The target was a bacterial acyl-CoA thioesterase, with the sequence: MGFSREYFPAVEGDPPPLSTECERRVRFEEVDGLSMVWHGRYPSYLEDGRIRFGDVFGLTYHSFRENRTVAPVVQMHLDYKVPLRFDETMKIRTTLHWTDSAKLNFSYMIYNAKGAVAASGYTVQLLTEVDGTVLLVVPEWLQQFRNRWRTGEFVL

The starting binder was an antibody Fv, with the sequence: VH: QVQLVQSGSEVKKPGASVKVSCKASGYKATDNAISWVRQAPGQGLEWMGWILYKTGKTKYGNNLQGRVTVTTDTSTATAYMEVRSLTSDDTAVYYCARLIYAGAGVSLDVWGQGTLVTVSS VL: DVVMTQSPLSLPVTLGQPASISCRSSQSVVDEFGNSNLNWFQQRPGQSPRRLIYKASKRSSGVPDRFSGSGSGTTFTLKISRVEAEDVGIYYCMQGQQGYLTFGQGTKVEIK

Predicted complex (target, then binder):
Amino acid sequence: MGFSREYFPAVEGDPPPLSTECERRVRFEEVDGLSMVWHGRYPSYLEDGRIRFGDVFGLTYHSFRENRTVAPVVQMHLDYKVPLRFDETMKIRTTLHWTDSAKLNFSYMIYNAKGAVAASGYTVQLLTEVDGTVLLVVPEWLQQFRNRWRTGEFVL
Amino acid sequence: QVQLVQSGSEVKKPGASVKVSCKASGYKATDNAISWVRQAPGQGLEWMGWILYKTGKTKYGNNLQGRVTVTTDTSTATAYMEVRSLTSDDTAVYYCARLIYAGAGVSLDVWGQGTLVTVSS
Amino acid sequence: DVVMTQSPLSLPVTLGQPASISCRSSQSVVDEFGNSNLNWFQQRPGQSPRRLIYKASKRSSGVPDRFSGSGSGTTFTLKISRVEAEDVGIYYCMQGQQGYLTFGQGTKVEIK
Repeated sequence: MGFSREYFPAVEGDPPPLSTECERRVRFEEVDGLSMVWHGRYPSYLEDGRIRFGDVFGLTYHSFRENRTVAPVVQMHLDYKVPLRFDETMKIRTTLHWTDSAKLNFSYMIYNAKGAVAASGYTVQLLTEVDGTVLLVVPEWLQQFRNRWRTGEFVL
Repeated sequence: QVQLVQSGSEVKKPGASVKVSCKASGYKATDNAISWVRQAPGQGLEWMGWILYKTGKTKYGNNLQGRVTVTTDTSTATAYMEVRSLTSDDTAVYYCARLIYAGAGVSLDVWGQGTLVTVSS
Repeated sequence: DVVMTQSPLSLPVTLGQPASISCRSSQSVVDEFGNSNLNWFQQRPGQSPRRLIYKASKRSSGVPDRFSGSGSGTTFTLKISRVEAEDVGIYYCMQGQQGYLTFGQGTKVEIK
């Protein structure tokens, strides 16, 4: 069985990952002549997942802009398993994994309308200042979110 | 180096209360939690409850509801467990243990030396 | 409540021989990430418990490799490949899903 692989192995003592779900309907412009989604559209589905995650946990585009923090994607990996088809509604499960580094480690599971895994993958984002300077220390506003997460506010 | 050091043994009469302390050292206690477990003579381990240092959030085992209170003093990295309305059935060794995540659940990776509480008339 | 049931409750062993202890949970202890939240503790005579195994199969730091854990879901096993005199004591399994902790009854290991 081609089950999801572990992209970010857990370290003992780290808080459990945080997850959200959203739905996205495949649009006509996203499919090829065989009514299958072109592989190049999947990054936008991952982005939809991150947007939903940010809305739930207060890690929104607005929050990043207000705090002059930028989080460019620096790595992306996608495994394509089952095609998504026109007018199908996918479910996107987006999971933020703990890391001590000033990074955002997201994994994704995309389910087709039948509940089968259509794709899985991950992204890594660095935290930078607006000018692109890589932050070595997590900025205070994100540290507050991480403190709430680590102390069990979201899970226990 | 990680240590949990508990207060000394106590002898109590029925109806009294007891408060056992557990001082943490060798790690940042405020990022963690302390669980309390007791063991009556010749018996198994029984979970009593835990507390998160930073938030004060607690959970308790079902068998001691209402009689057990766990608290912390974050400035001294010390956790406390109090049992009220003691009976002879509360005679036990009381342990504190560090509560950590193990996946989405928890585990107890470091234990205190234990505190004997004897309740006798 | 998740009930943890150990067997046997008493296990006489011969030095140098293998030993095996079973633990069964009344419900699955697998979390949403696929981890089995099953712990094993050793309590030597007169001492505090010491964690041997977490996540069903992971040895704690400093635990000899003669101890191994296996199993998933509801059925778990602790094995000692070659019993040594220092292994005498009581062994407990424990689950801690959703922050509620329950222990098995304990298995007393003693040299016959």

The site comprised loops near the two ends of the target. Heavy-chain Y101 bridged them, lying against target G13 to P16 and L156, while heavy-chain I100 and light-chain R51 and Y54 surrounded target E12. Numbering is sequential along each chain and follows no antibody scheme. All structures and outcomes were computed, and binding was judged from the quality of the predicted interface, without experimental support. Each step was compared with the template, the best design at that point.

In step 1, predicted affinity after heavy-chain I100H stood below that of the template. The CDR-H3 isoleucine had rested against target E12, whereas the variant could not be placed reliably. A polar ring may have fitted this spot less well than an aliphatic side chain.

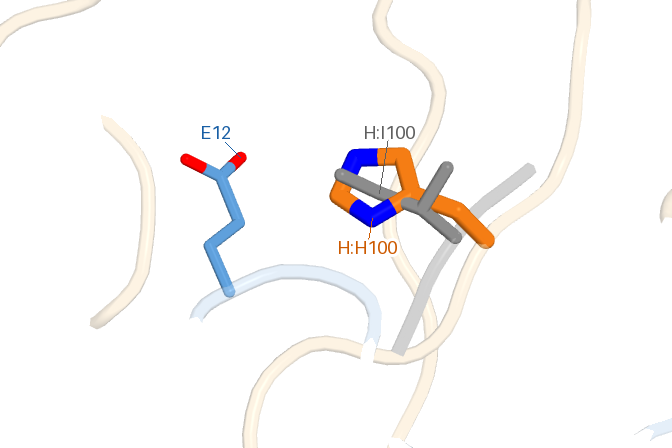
Heavy-chain I100H beside target E12, with the old side chain gray, the new one orange and target residues blue. Each close-up shows one of several predicted models, with close polar atoms joined by dashes; the text follows the consensus of the predictions, so the two can differ.

In step 2, heavy-chain Y101F seemed to help predicted binding and was retained. Removing the hydroxyl cost a hydrogen bond to the target G152 backbone, but the ring now lay against target G152 and V155 as well as D14, P15, P16 and L156. The backbone hydrogen bond with target G13 survived. This largely nonpolar patch apparently did not require the hydroxyl.

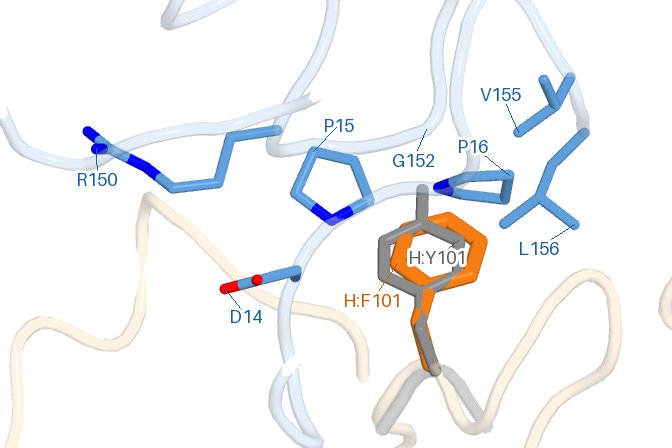
Heavy-chain Y101F among target D14, P15, P16, G152, V155 and L156.

In step 3, per the model, heavy-chain L52Q + light-chain F33M + light-chain G99N probably lowered affinity. The glutamine exchanged glancing contacts for a hydrogen bond to the target T151 backbone. The methionine lost the ring's contact with target P17, and the asparagine found no lasting partner. Lost aromatic packing may have outweighed the new bond.

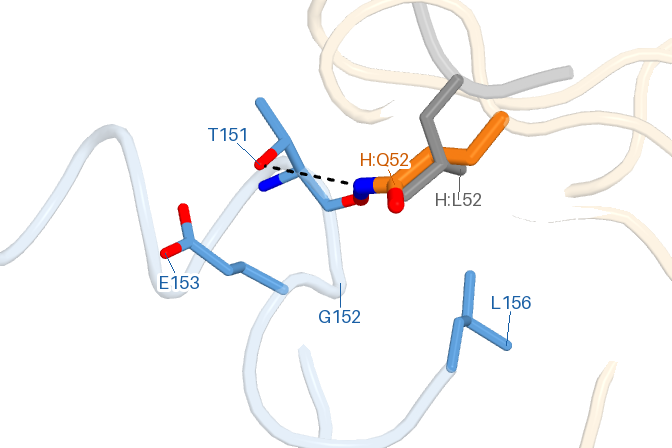
Heavy-chain L52Q near target T151, G152, E153 and L156.

In step 4, the binder with heavy-chain L52M + F101L was expected to bind far less avidly than the template. No reliable complex emerged. Leucine perhaps could not span the two target loops as the ring had, although the methionine may also have contributed.

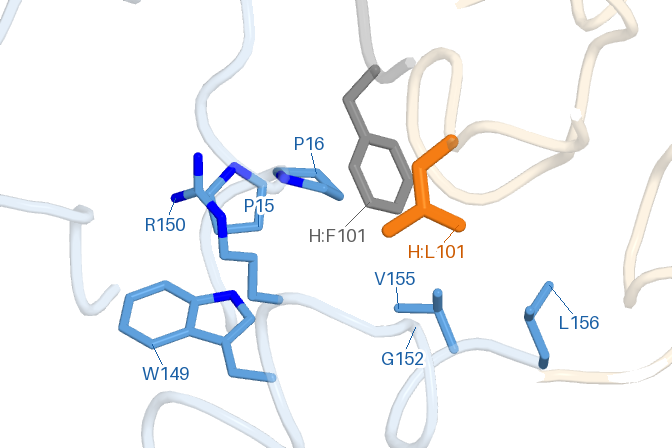
Heavy-chain F101L among target P15, P16, G152, V155 and L156.

In step 5, heavy-chain K54T + F101Y was predicted to come out far ahead of the template if tested, and both replacements were kept. Threonine touched target T151 as lysine had, and the restored hydroxyl bonded to the backbones of target R150 and G152. Light-chain V30 gained contact with target F3, and light-chain E32 hydrogen-bonded to target S4. Only heavy-chain K54T now distinguished the design from the start, which pointed to the threonine, though its own contact did not explain the gain.

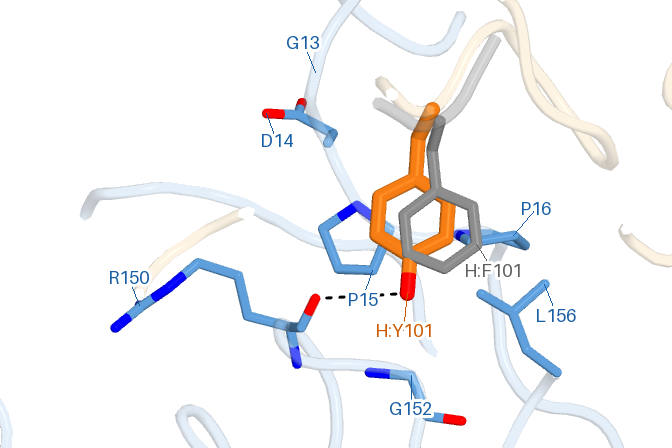
Heavy-chain F101Y among target G13 to P16, R150, G152 and L156.

In step 6, computed affinity after light-chain N35A stood far below that of the template. Alanine could not supply this CDR-L1 asparagine's hydrogen bond to target E6, and the neighboring contacts with target F3 and S4 also disappeared. In this background, the asparagine presumably helped to seat the loop.

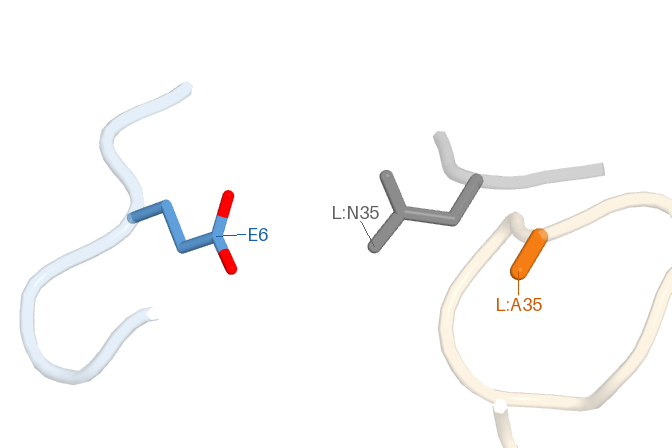
Light-chain N35A beside target E6.

In step 7, heavy-chain Y101F + light-chain N35A + light-chain N37H seemed neutral for predicted binding. The new phenylalanine kept only the backbone bond with target G13 and contact with target P16. The asparagine's bond to target E6 was lost, and light-chain F33 traded target R5 and E6 for T95. The histidine made no persistent contact, yet it, the new phenylalanine or both apparently offset the cost of the alanine. The template was unchanged.

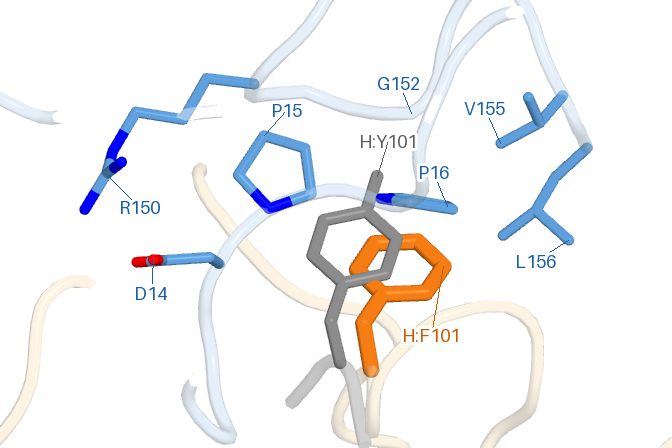
Heavy-chain Y101F with target D14 to P16, R150, G152, V155 and L156.

In step 8, according to the model, heavy-chain S107Y + light-chain N35A probably lowered affinity sharply. Neither serine nor tyrosine engaged the target steadily. The bond to target E6 was again missing, and heavy-chain Y101 lost packing against target G13 and D14. Since the alanine alone had already caused a large drop, the new tyrosine's effect remained unclear.

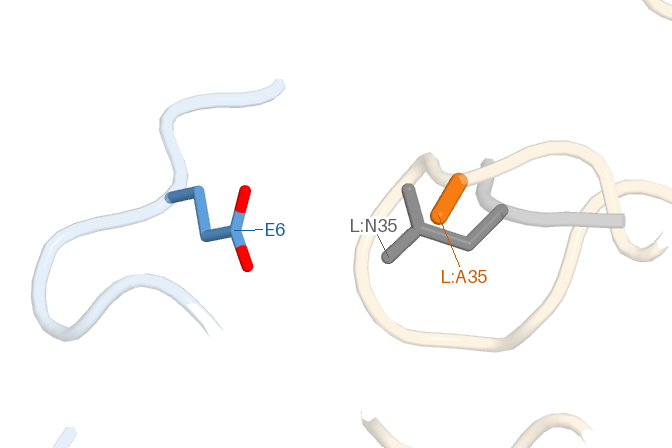
Light-chain N35A next to target E6.

In step 9, the binder with heavy-chain D31E + heavy-chain L52S + light-chain Y54F was expected to bind much less avidly than the template. The longer glutamate touched target R150 but lost the aspartate's salt bridge. Serine gave up the leucine's packing against target G152 and merely grazed T151, while phenylalanine preserved contact with target E12. The two heavy-chain losses were plausible causes, but neither was examined alone.

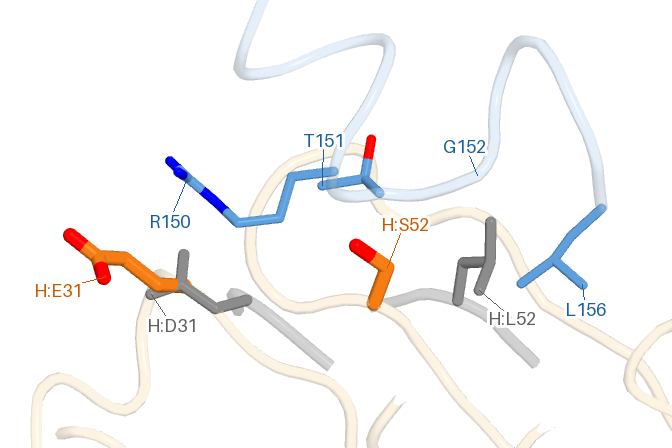
Heavy-chain D31E + L52S near target R150, T151, G152 and L156.

In step 10, heavy-chain T30Y + Y101L + A104Q was predicted to finish far behind the template in a test. The binder shifted on the target. Leucine still touched target P15, G152 and L156 but made none of the former hydrogen bonds. Glutamine reached target P16, and the new tyrosine found no stable partner. Added light-chain polar contacts with target E12 did not compensate, again suggesting a need for the central ring.

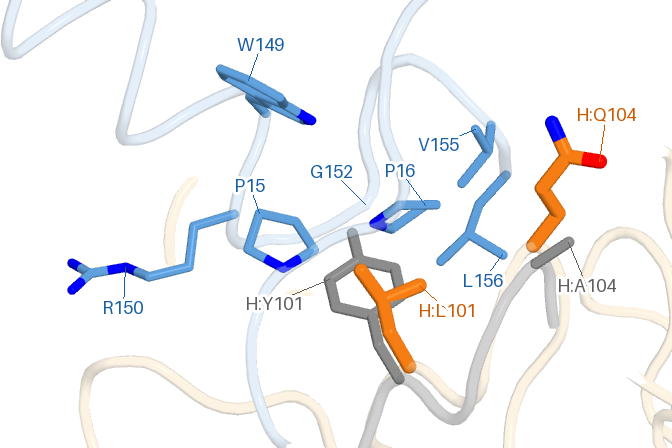
Heavy-chain Y101L + A104Q near target P15, P16, G152 and L156, with the old binder superposed on the new pose.

In step 11, modelled affinity after light-chain N35A + N37H + Q97V stood above that of the template, and all three were carried forward. None of the new residues held a steady target contact. Light-chain F33 gained target T95, while heavy-chain Y101 lost its bonds to target R150 and G152, so the contacts did not explain the improvement. Comparison with step 6 suggested that histidine and valine together more than offset the alanine, perhaps by reshaping the light-chain loops.

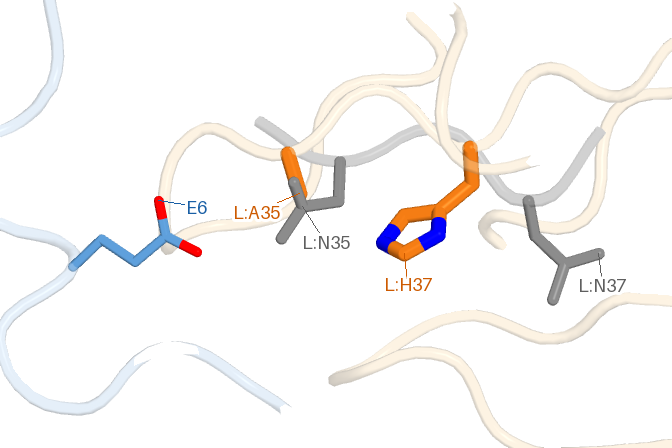
Light-chain N35A + N37H near target E6.

In step 12, per the model, heavy-chain K59L + heavy-chain Y101S + light-chain Y54G probably reduced affinity greatly. The variant had no dependable binding geometry. The replacements removed a lysine bonded to the target L156 backbone, a ring lying on target D14 to P16, and another against target E12. Leucine offers no side-chain hydrogen bond, and serine and glycine were likely too small to fill the vacated space.

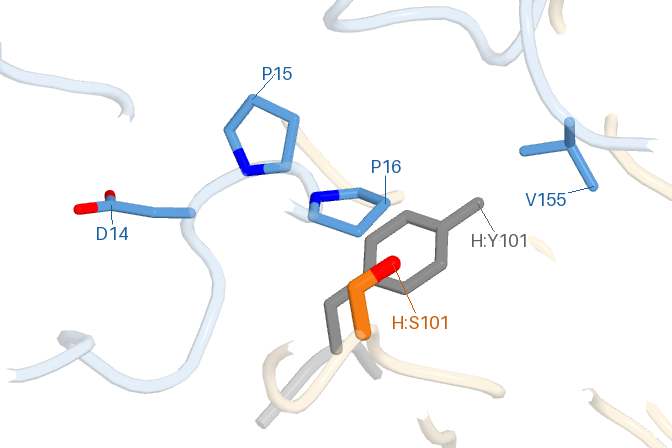
Heavy-chain Y101S near target D14, P15, P16 and V155, with the variant superposed on the earlier pose.

In step 13, heavy-chain A33G + Y101F + S107Y appeared to improve computed binding and became the template. Phenylalanine kept the backbone bond with target G13 and sat against target P16 and V155, while the other two residues had no sustained contact. Heavy-chain T55 met target G152, and new backbone hydrogen bonds joined heavy-chain G103 to target D14 and light-chain E32 to target F3. The loops may have settled more closely, but no single replacement could be credited.

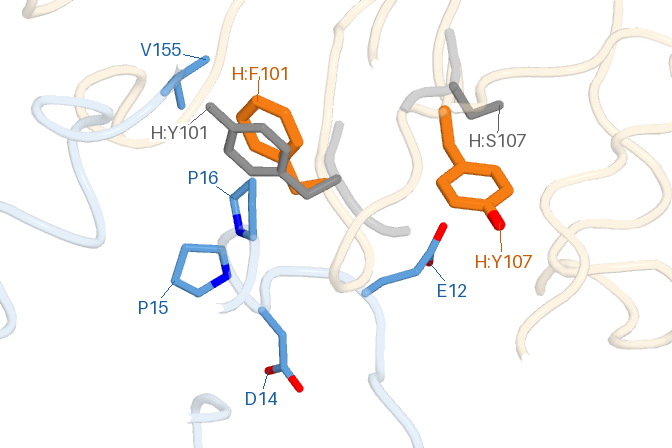
Heavy-chain Y101F + S107Y near target E12, D14, P15, P16 and V155.

In step 14, the binder with heavy-chain K57R + light-chain F33L was expected to bind far less avidly than the template. Arginine bonded to the backbone of target V155 and L156, where lysine had engaged E153 and V155. Leucine retained target P17 and H97 but lost F3, T95 and the backbone bond with E6. Light-chain E32 and A35 also lost contacts, consistent with the ring having anchored CDR-L1, although the arginine could have shared responsibility.

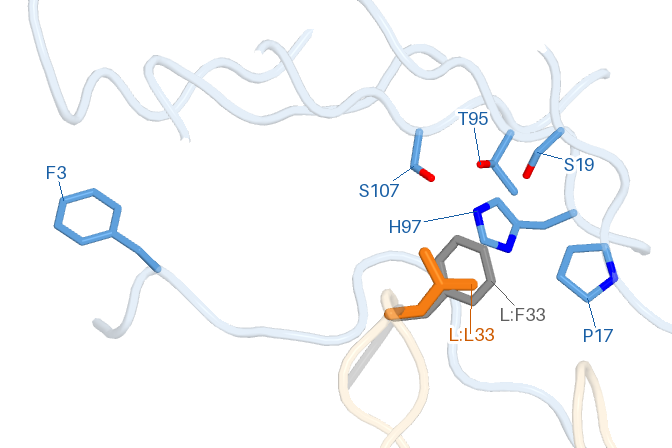
Light-chain F33L among target F3, P17, S19, T95, H97 and S107.

In step 15, heavy-chain G103F + light-chain F33M was predicted to trail the template by a wide margin if tested. The variant could not be positioned with confidence. A bulky side chain may have blocked the close backbone approach that glycine made to target D14, and flexible methionine probably substituted poorly for a flat ring against target P17 and H97.

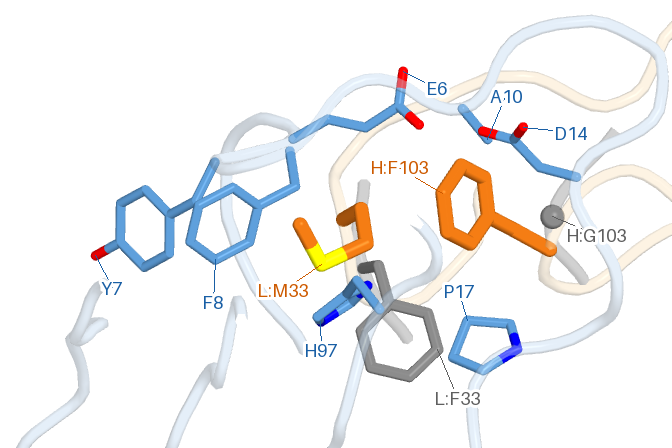
Light-chain F33M + heavy-chain G103F near target E6, D14, P17 and H97, with the variant superposed on the earlier pose.

In step 16, predicted affinity after heavy-chain T55I + heavy-chain F101Y + light-chain L101A stood below that of the template. Both heavy-chain residues kept their predecessors' contacts, and the light-chain position remained without a steady partner. Heavy-chain K57 lost its bond to target E153, and light-chain A35 lost contact with target E6. The effect seemed indirect and could not be assigned to one replacement.

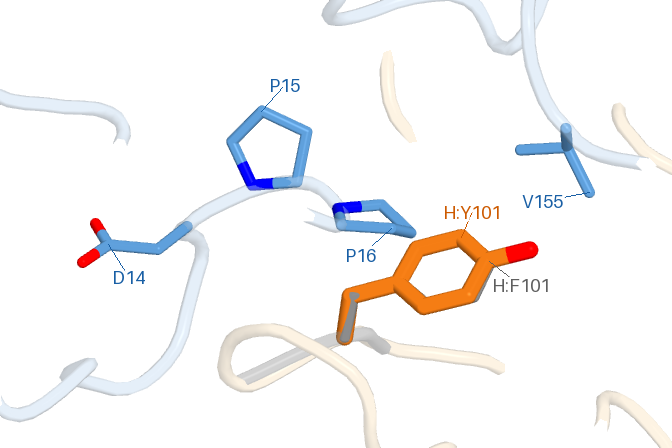
Heavy-chain F101Y among target D14, P15, P16 and V155.

The best design was that of step 13, with predicted binding far better than at the start. It carried heavy-chain A33G + K54T + Y101F + S107Y and light-chain N35A + N37H + Q97V, giving the sequence: VH: QVQLVQSGSEVKKPGASVKVSCKASGYKATDNGISWVRQAPGQGLEWMGWILYTTGKTKYGNNLQGRVTVTTDTSTATAYMEVRSLTSDDTAVYYCARLIFAGAGVYLDVWGQGTLVTVSS VL: DVVMTQSPLSLPVTLGQPASISCRSSQSVVDEFGASHLNWFQQRPGQSPRRLIYKASKRSSGVPDRFSGSGSGTTFTLKISRVEAEDVGIYYCMQGVQGYLTFGQGTKVEIK

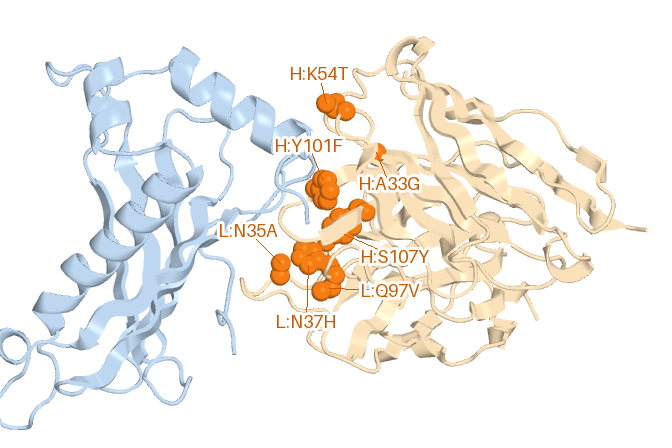
The final complex, with the target pale blue, the binder pale orange and side chains differing from the start as orange spheres.

For this target, the predictions favored two aromatic anchors: phenylalanine or tyrosine at heavy-chain 101, against target P16 and V155, and phenylalanine at light-chain 33, among target F3, P17, T95 and H97. They also favored threonine over lysine at heavy-chain 54. In the preferred interface, heavy-chain K57, K59 and G103 bonded to target backbone, while heavy-chain L52 and I100 supplied aliphatic packing. Salt bridges joined heavy-chain D31 to target R150, and light-chain E32, R51 and K55 to target R93, E12 and E6, respectively.

The predictions disfavored every variant with a nonaromatic residue at either anchor, though each carried other replacements too, as did the poorly faring variant with a bulky residue at heavy-chain 103. They also argued against histidine at heavy-chain 100, and against light-chain N35A except in combinations that included light-chain N37H.